# A nanobody against a DUF2147 protein, mutation by mutation

Our target is a DUF2147 domain-containing protein from Burkholderiales: MMRSMVFLMCSLAALQSAVAATASDVTGLWRSADGQAIIEFKACPDAPSAICGTLVWETTADKADTSCGVHIAKLKSFDGEAWRDGWVYDPRNNKYYKGVVRTNEKGLLIRAYIGTEMLGETEQLTREASLPTAPVCKK

Our starting binder is a nanobody of 116 residues: EVQLVESGGGLVQPGRSLTLSCAASGFKGIIKSMGWYRQAPGKQRELVAAIDNIIANYADSVKGRFTISRDNAKNSIYLQMNSLRPEDTALYYCAALLLRTGILYWGQGTQVTVSS

The two are predicted to dock like this:
């Protein structure tokens, strides 16, 4: 009596693990969309569980109104995708907004909003390996 | 002053498509934050889709069917509405947020009616 060996074809469903964002993905140096400034994100000195952004370089060293050293962001919690529960600051108009900070494949996204997060403005920044040698922020 | 003018509304059968347009004028430069709201009879106005210079956001009820886009040269946004349902029947409003002032501007609205 003929026996059939049934080969069990294990369908290897490609396990696509979405690489989850981590809280530290936003750390480092990030150049603004217009290329004129670099923001450093790192753990806040006064609150290590929060993330802080500081302007650490800009092309125009107008000494009367330079933004070097300005604190431009503080976000208190990471929800597994983005940093939230905080603020972003625009020194050009002296305004604070609610903020969301996350990464994407192109770099860093900083989002500012007033009411709903869905209706806001976003800046795409790109990662920098190091600060330019000049001009130097004096502070 | 910012003015928003919507167009493209109308009567369509279920399953069909429409494109709404909104042109902004009276603002120097590009309005970065714009969106579409809708208000059905007896309901509150709801945000449907919003776009800035980088990202777009959608209400869950329209994800996969509606697409927002922009044309910065014309200072305009568009809403492509596919697979329309009777529940999409509403007055659709364009909105623009000037983030620096916090002022939200509204258009007059364009009617979309989806029925057999």
């Amino acid at each position: 009596m003929m026996r059939s060996m049934v080969f069990l074809m294990c369908s290897l469903a490609a396990l696509q693990s979405a690489v989850a964002a981590t809280a530290s993905d936003v750390t480092g140096l990030w150049r603004s969309a217009d290329g004129q400034a670099i923001i450093e994100f790192k753990a806040c000195p006064d609150a290590p569980s929060a993330i802080c952004g500081t302007l650490v370089w800009e092309t125009t060293a107008d000494k009367a109104d330079t933004s070097c050293g300005v604190h431009i962001a503080k976000l208190k919690s990471f929800d597994g995708e983005a940093w939230r529960d905080g603020w972003v600051y625009d020194p050009r108009n002296n305004k604070y907004y609610k903020g969301v900070v996350r990464t994407n494949e192109k770099g860093l996204l900083i989002r500012a909003y007033i009411g709903t997060e869905m209706l806001g403005e976003t800046e795409q920044l790109t990662r920098e390996a190091s600060l330019p040698t000049a001009p130097v922020c004096k502070k | 002053e910012v003015q928003l003018v919507e167009s493209g509304g109308g009567l369509v059968q279920p399953g069909r498509s429409l494109t709404l347009s909104c042109a902004a004028s009276g603002f120097k430069g590009i309005i970065k934050s714009m969106g579409w709201y809708r208000q059905a009879p007896g309901k509150q106005r709801e945000l449907v889709a919003a776009i800035d210079n980088i990202i777009a956001n959608y209400a869950d009820s329209v994800k996969g069917r509606f697409t927002i886009s922009r044309d910065n040269a014309k200072n305009s946004i568009y809403l492509q509405m596919n697979s329309l349902r009777p529940e999409d029947t509403a007055l659709y409003y364009c909105a623009a947020l000037l983030l620096r002032t916090g002022i939200l501007y509204w258009g007059q609205g364009t009617q979309v009616t989806v029925s057999s």

The site centres on a target loop running from Ile114 to Gly120, with neighbouring strand residues that include Tyr97, Arg111, Glu121 and Thr122. It offers exposed hydrophobic side chains beside charges of both signs, and all three of the nanobody's binding loops, the CDRs, reach it. We number each chain sequentially, without an antibody scheme.

Every structure and outcome here is computed rather than measured, so treat the effects on binding as informed guesses.

## 1. Isoleucine 54 to valine

Carrying isoleucine 54 to valine, the binder forms a predicted interaction with the target that is stronger than that of the starting design. Both side chains rest against the target's Thr122 from CDR2. Valine keeps the branched, hydrophobic character with one carbon fewer and may fit more easily, though the contacts show no difference. This variant becomes the current lead.

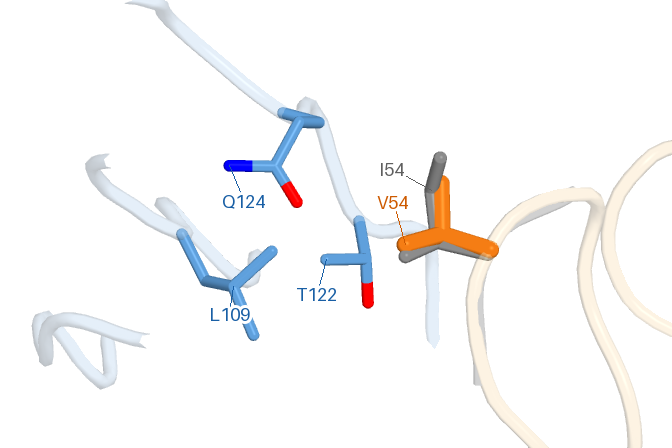
Isoleucine 54 to valine, with the old side chain in gray, the new one in orange, and target residues Leu109, Thr122 and Gln124 in blue. In every panel, a dashed line is a polar contact in that particular model; the text follows the consensus of the predictions, so the two can differ.

## 2. Lysine 32 to asparagine, valine 54 to histidine

With lysine 32 to asparagine and valine 54 to histidine in place, the binder is predicted to underperform the current lead by a wide margin. Position 32 still meets the target's Glu121, and position 54 its Thr122. But asparagine removes a positive charge beside a glutamate, and histidine puts a polar ring where a small hydrophobe sat. Either could be responsible, and we keep neither.

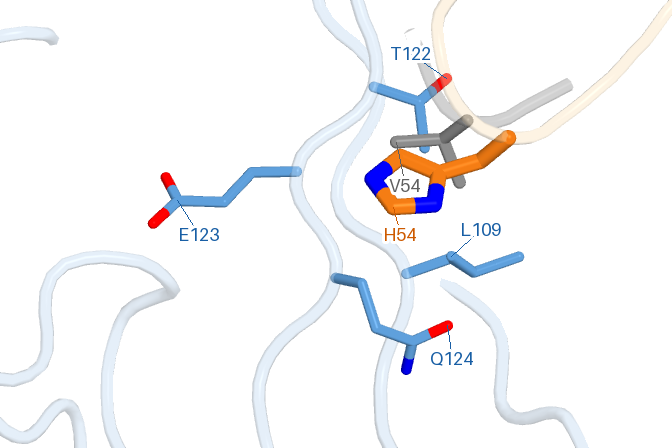
Valine 54 to histidine, beside target residues Leu109, Thr122, Glu123 and Gln124.

## 3. Glycine 29 to asparagine, leucine 98 to isoleucine

The variant with glycine 29 to asparagine and leucine 98 to isoleucine is modelled as a stronger binder than the current lead. Neither position holds a steady contact with the target, before or after, so the interface does not explain the gain. Both mutations restrict backbone freedom, which might steady CDR1 or CDR3. We carry them forward together.

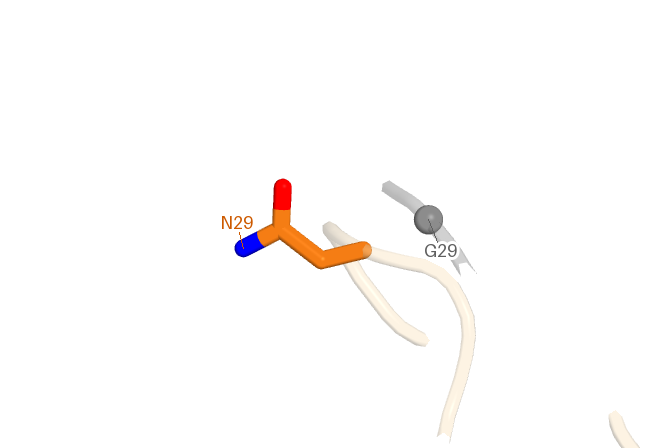
Glycine 29 to asparagine, with no target residue near enough to draw.

## 4. Alanine 50 to serine, leucine 97 to phenylalanine

Carrying alanine 50 to serine and leucine 97 to phenylalanine, the binder is expected to interact more weakly than the current lead. Ala50 lies against the target's Leu119, whereas serine only grazes its Arg111 and Met118. The phenylalanine keeps Leu119 and also reaches target Ile114 and Gly120.

Elsewhere, the binder's Ile55 gains contact with target Thr122, and its Leu99 a backbone hydrogen bond to Glu121. Yet its Asp52 loses touch with Glu121, and its Asn57 loses a hydrogen bond to the Met118 backbone. The new contacts apparently do not repay the disturbance to CDR2, and the lead stands.

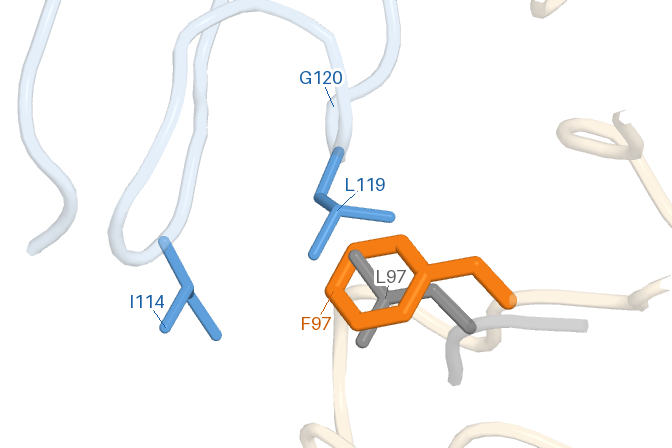
Leucine 97 to phenylalanine, with target residues Ile114, Leu119 and Gly120.

## 5. Arginine 100 to lysine

With arginine 100 to lysine in place, the binder roughly matches the current lead in predicted binding. Both long, positive side chains lean on the target's Asn93, suggesting that this contact has no special need for arginine. The lead is unchanged.

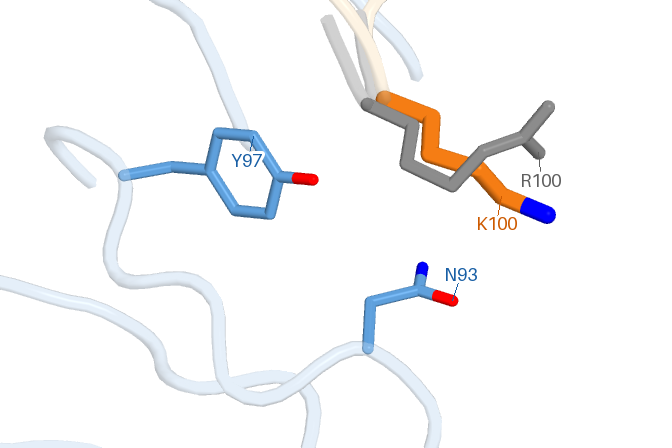
Arginine 100 to lysine, near target residues Asn93 and Tyr97.

## 6. Aspartate 52 to methionine

The aspartate 52 to methionine variant is computed to be a far weaker binder than the current lead. Consider what Asp52 does. It forms a salt bridge with the target's Arg111, sits against Glu121 and Thr122, and hydrogen-bonds to both the backbone and side chain of Thr122. Methionine cannot reproduce that polar network, which probably explains why the variant cannot be placed reliably on the target. Aspartate stays.

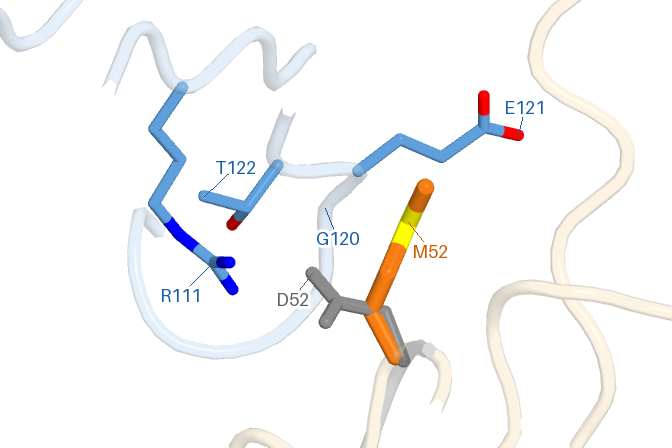
Aspartate 52 to methionine, laid onto the earlier pose, with target residues Arg111, Gly120, Glu121 and Thr122.

## 7. Serine 33 to phenylalanine, glycine 35 to methionine

Carrying serine 33 to phenylalanine and glycine 35 to methionine, the binder forms a much weaker predicted interaction than the current lead. Ser33 hydrogen-bonds to the backbone of target Gly120, and Gly35 just brushes target Leu119. With both enlarged, no convincing binding arrangement emerges. Crowding against the target loop is plausible, though we cannot assign it to either mutation. Both are dropped.

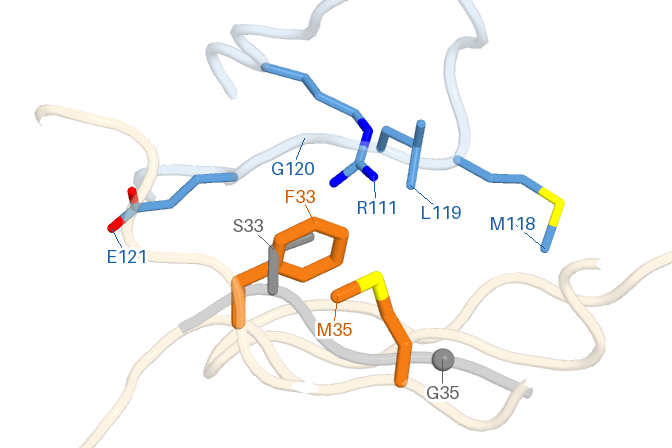
Serine 33 to phenylalanine and glycine 35 to methionine, with target Arg111 and Met118 through Glu121.

## 8. Lysine 32 to glutamate

With lysine 32 to glutamate in place, the binder is predicted to fall far short of the current lead. Lys32 lies along the target's Glu121, so this mutation would bring negative charges together, and the variant's placement becomes uncertain. Here position 32 changes alone. Together with step 2, that suggests the positive charge matters, and we retain lysine.

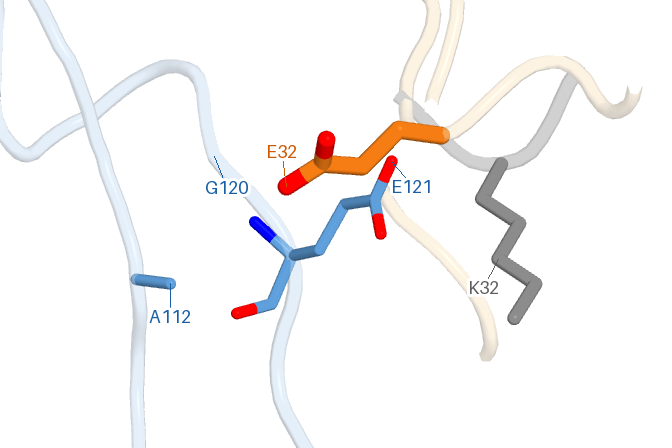
Lysine 32 to glutamate, superimposed on the earlier pose, with target residues Ala112, Gly120 and Glu121.

## 9. Asparagine 57 to histidine

The asparagine 57 to histidine variant is a much weaker predicted binder than the current lead. Histidine still touches the target's Met118 but loses the hydrogen bond to its backbone. Meanwhile, target Leu119 parts from the binder's Ala50 and meets its Leu104. The compact amide seems to offer a geometry that the ring cannot copy, so asparagine stays.

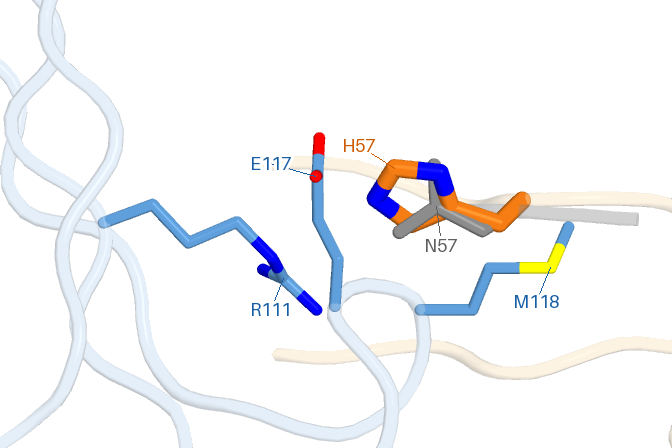
Asparagine 57 to histidine, with target residues Arg111, Glu117 and Met118.

## 10. Aspartate 52 to threonine, glycine 102 to tyrosine

Carrying aspartate 52 to threonine and glycine 102 to tyrosine, the binder has a modelled interaction far weaker than that of the current lead. The whole nanobody shifts. Thr52 touches target Met118 and makes none of aspartate's polar bonds. Position 102, formerly skimming target Ile114, now meets Thr122 and hydrogen-bonds to it, backbone to backbone.

The binder's Leu104 picks up target Leu119, but its Val54 and Ile55 lose their partners, and its Asn57 loses the bond to Met118. As in step 6, the missing aspartate is a likely cause, though tyrosine may contribute. Neither mutation is kept.

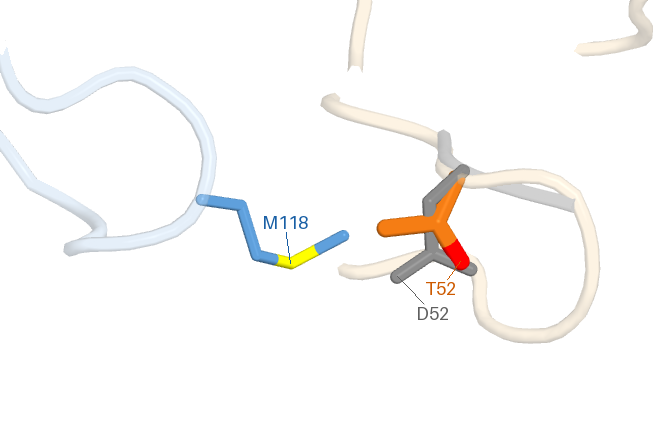
Aspartate 52 to threonine beside target Met118, with the old binder laid onto the new pose.

## 11. Serine 33 to alanine, arginine 100 to serine

With serine 33 to alanine and arginine 100 to serine in place, the binder is predicted to outperform the current lead. Ala33 gives up the hydrogen bond to target Gly120 and simply nestles against it. Ser100 only skims the target's Asn93, Lys95 and Tyr97, while the binder's Leu97 gains contact with target Ile114.

Perhaps a methyl group suits the close approach to glycine, or perhaps removing arginine eases repulsion near Lys95. This step cannot separate the two, and both mutations enter the lead.

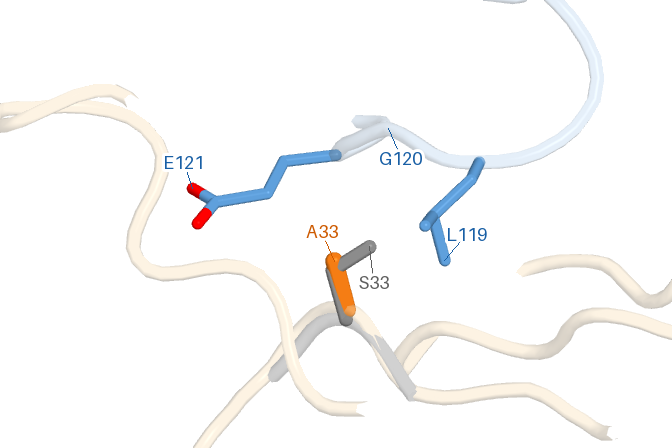
Serine 33 to alanine, with target residues Leu119, Gly120 and Glu121.

## 12. Valine 54 to tyrosine, serine 100 to methionine

The variant with valine 54 to tyrosine and serine 100 to methionine is expected to bind far more weakly than the current lead. It has no dependable placement, so we cannot read new contacts. Tyrosine may be too bulky beside target Thr122, echoing histidine in step 2, but neither ring is tested alone. The lead holds.

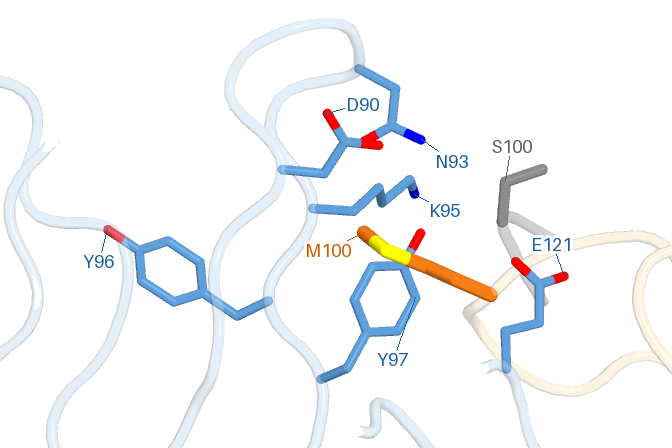
Serine 100 to methionine, laid onto the earlier pose, with target residues including Asn93, Lys95 and Tyr97.

## 13. Leucine 99 to valine, serine 100 to histidine

Carrying leucine 99 to valine and serine 100 to histidine, the binder forms a far weaker computed interaction than the current lead. Leu99 reaches among the target's Tyr97, Ala112, Tyr113, Ile114 and Glu121. The shorter valine keeps Tyr97 and Glu121 and adds Gly120, but loses Ala112 through Ile114. The binder's Leu97 also lets go of Ile114.

Histidine makes the same glancing contacts as serine, so lost hydrophobic packing is the likelier explanation. We keep neither mutation.

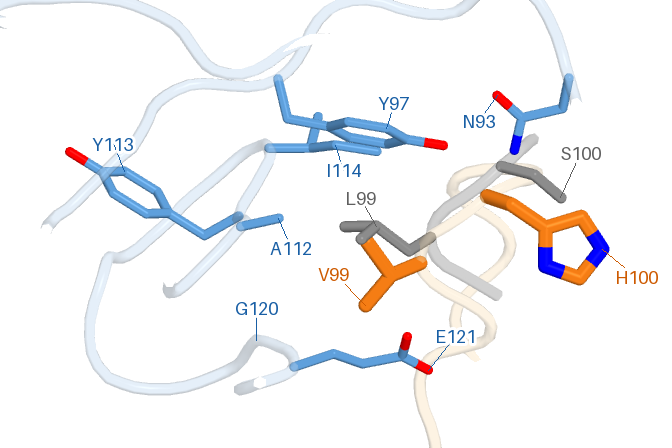
Leucine 99 to valine and serine 100 to histidine, with target residues including Asn93, Tyr97, Ile114 and Glu121.

## 14. Aspartate 52 to histidine, serine 100 to tyrosine

With aspartate 52 to histidine and serine 100 to tyrosine in place, the binder is predicted to trail the current lead badly. No trustworthy arrangement on the target emerges. Histidine lacks the negative charge that pairs with target Arg111, which fits the other replacements of Asp52, although tyrosine's bulk could add to the loss. Both are set aside.

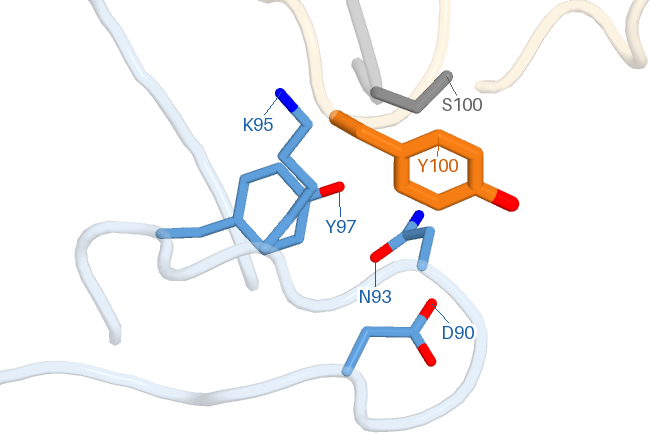
Serine 100 to tyrosine, superimposed on the earlier pose, with target residues Asp90, Asn93, Lys95 and Tyr97.

## 15. Lysine 32 to alanine, alanine 50 to serine

The variant with lysine 32 to alanine and alanine 50 to serine is modelled as a much weaker binder than the current lead. Ala32 still touches target Glu121, but without a complementary charge. Ser50 keeps target Leu119 and hydrogen-bonds to the Met118 backbone, while the binder's Asn57 loses Met118 altogether. Its Leu97 loses target Ile114, and its Leu104 gains Leu119.

The lost charge and the displaced asparagine could both matter, and the lead stays as it is.

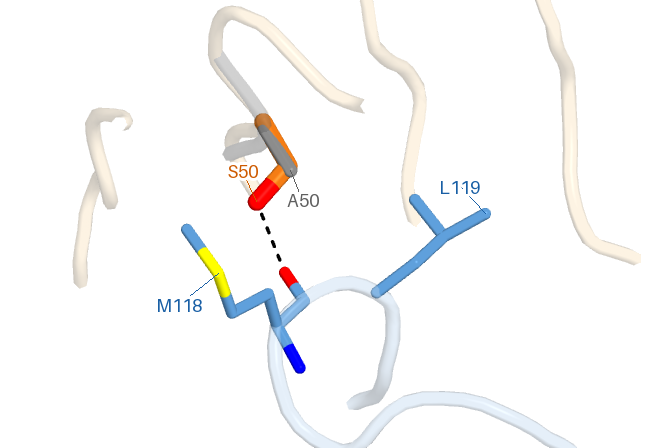
Alanine 50 to serine, with target residues Met118 and Leu119.

## 16. Isoleucine 55 to valine

Carrying isoleucine 55 to valine, the binder forms a predicted interaction that about matches that of the current lead. Isoleucine rests on the target's Arg111, while valine only grazes Arg111 and Thr122. That closer contact seems to contribute little, but with nothing gained, isoleucine remains.

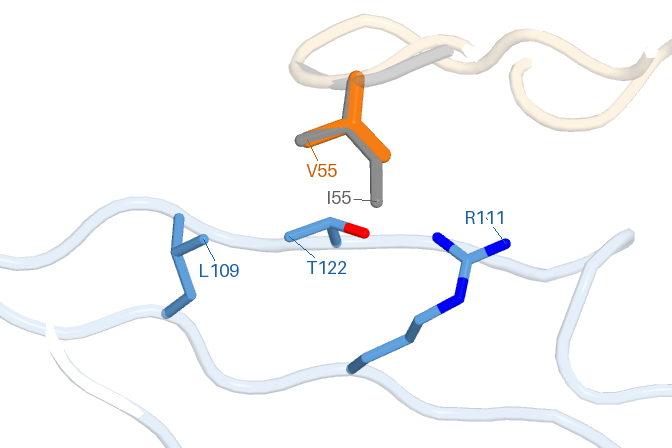
Isoleucine 55 to valine, with target residues Leu109, Arg111 and Thr122.

## What this target wants

The best design overall comes from step 11: EVQLVESGGGLVQPGRSLTLSCAASGFKNIIKAMGWYRQAPGKQRELVAAIDNVIANYADSVKGRFTISRDNAKNSIYLQMNSLRPEDTALYYCAALILSTGILYWGQGTQVTVSS

It carries glycine 29 to asparagine, serine 33 to alanine, isoleucine 54 to valine, leucine 98 to isoleucine and arginine 100 to serine. It is predicted to bind far better than the start, with a confidently modelled interface.

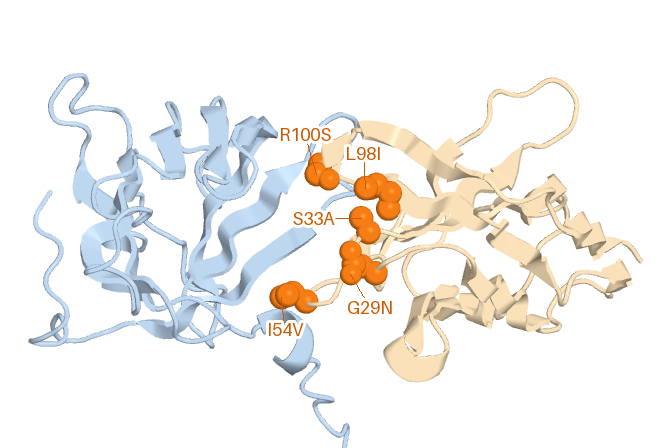
The final complex, with the target in pale blue, the binder in pale orange, and side chains that differ from the start as orange spheres.

The predictions favor three polar anchors on the binder: aspartate at 52 for the target's Arg111 and Thr122, lysine at 32 beside its Glu121, and asparagine at 57 for its Met118 backbone. Each is supported by a mutation made alone.

Around these, on the less direct evidence of paired mutations, they favor leucines at binder positions 97 and 99 against the target's Tyr97, Ile114 and Leu119, and alanines at 33 and 50 where the target loop comes close. Valine is preferred at 54, position 55 accepts valine or isoleucine, and position 100 needs no positive charge.

They weigh against replacing any anchor, shortening Leu99, or putting rings at 33 or 54. They also suggest caution over serine at 50, since both variants carrying it lose Asn57's hydrogen bond. On this target, the predictions favor modest adjustments around an intact polar core.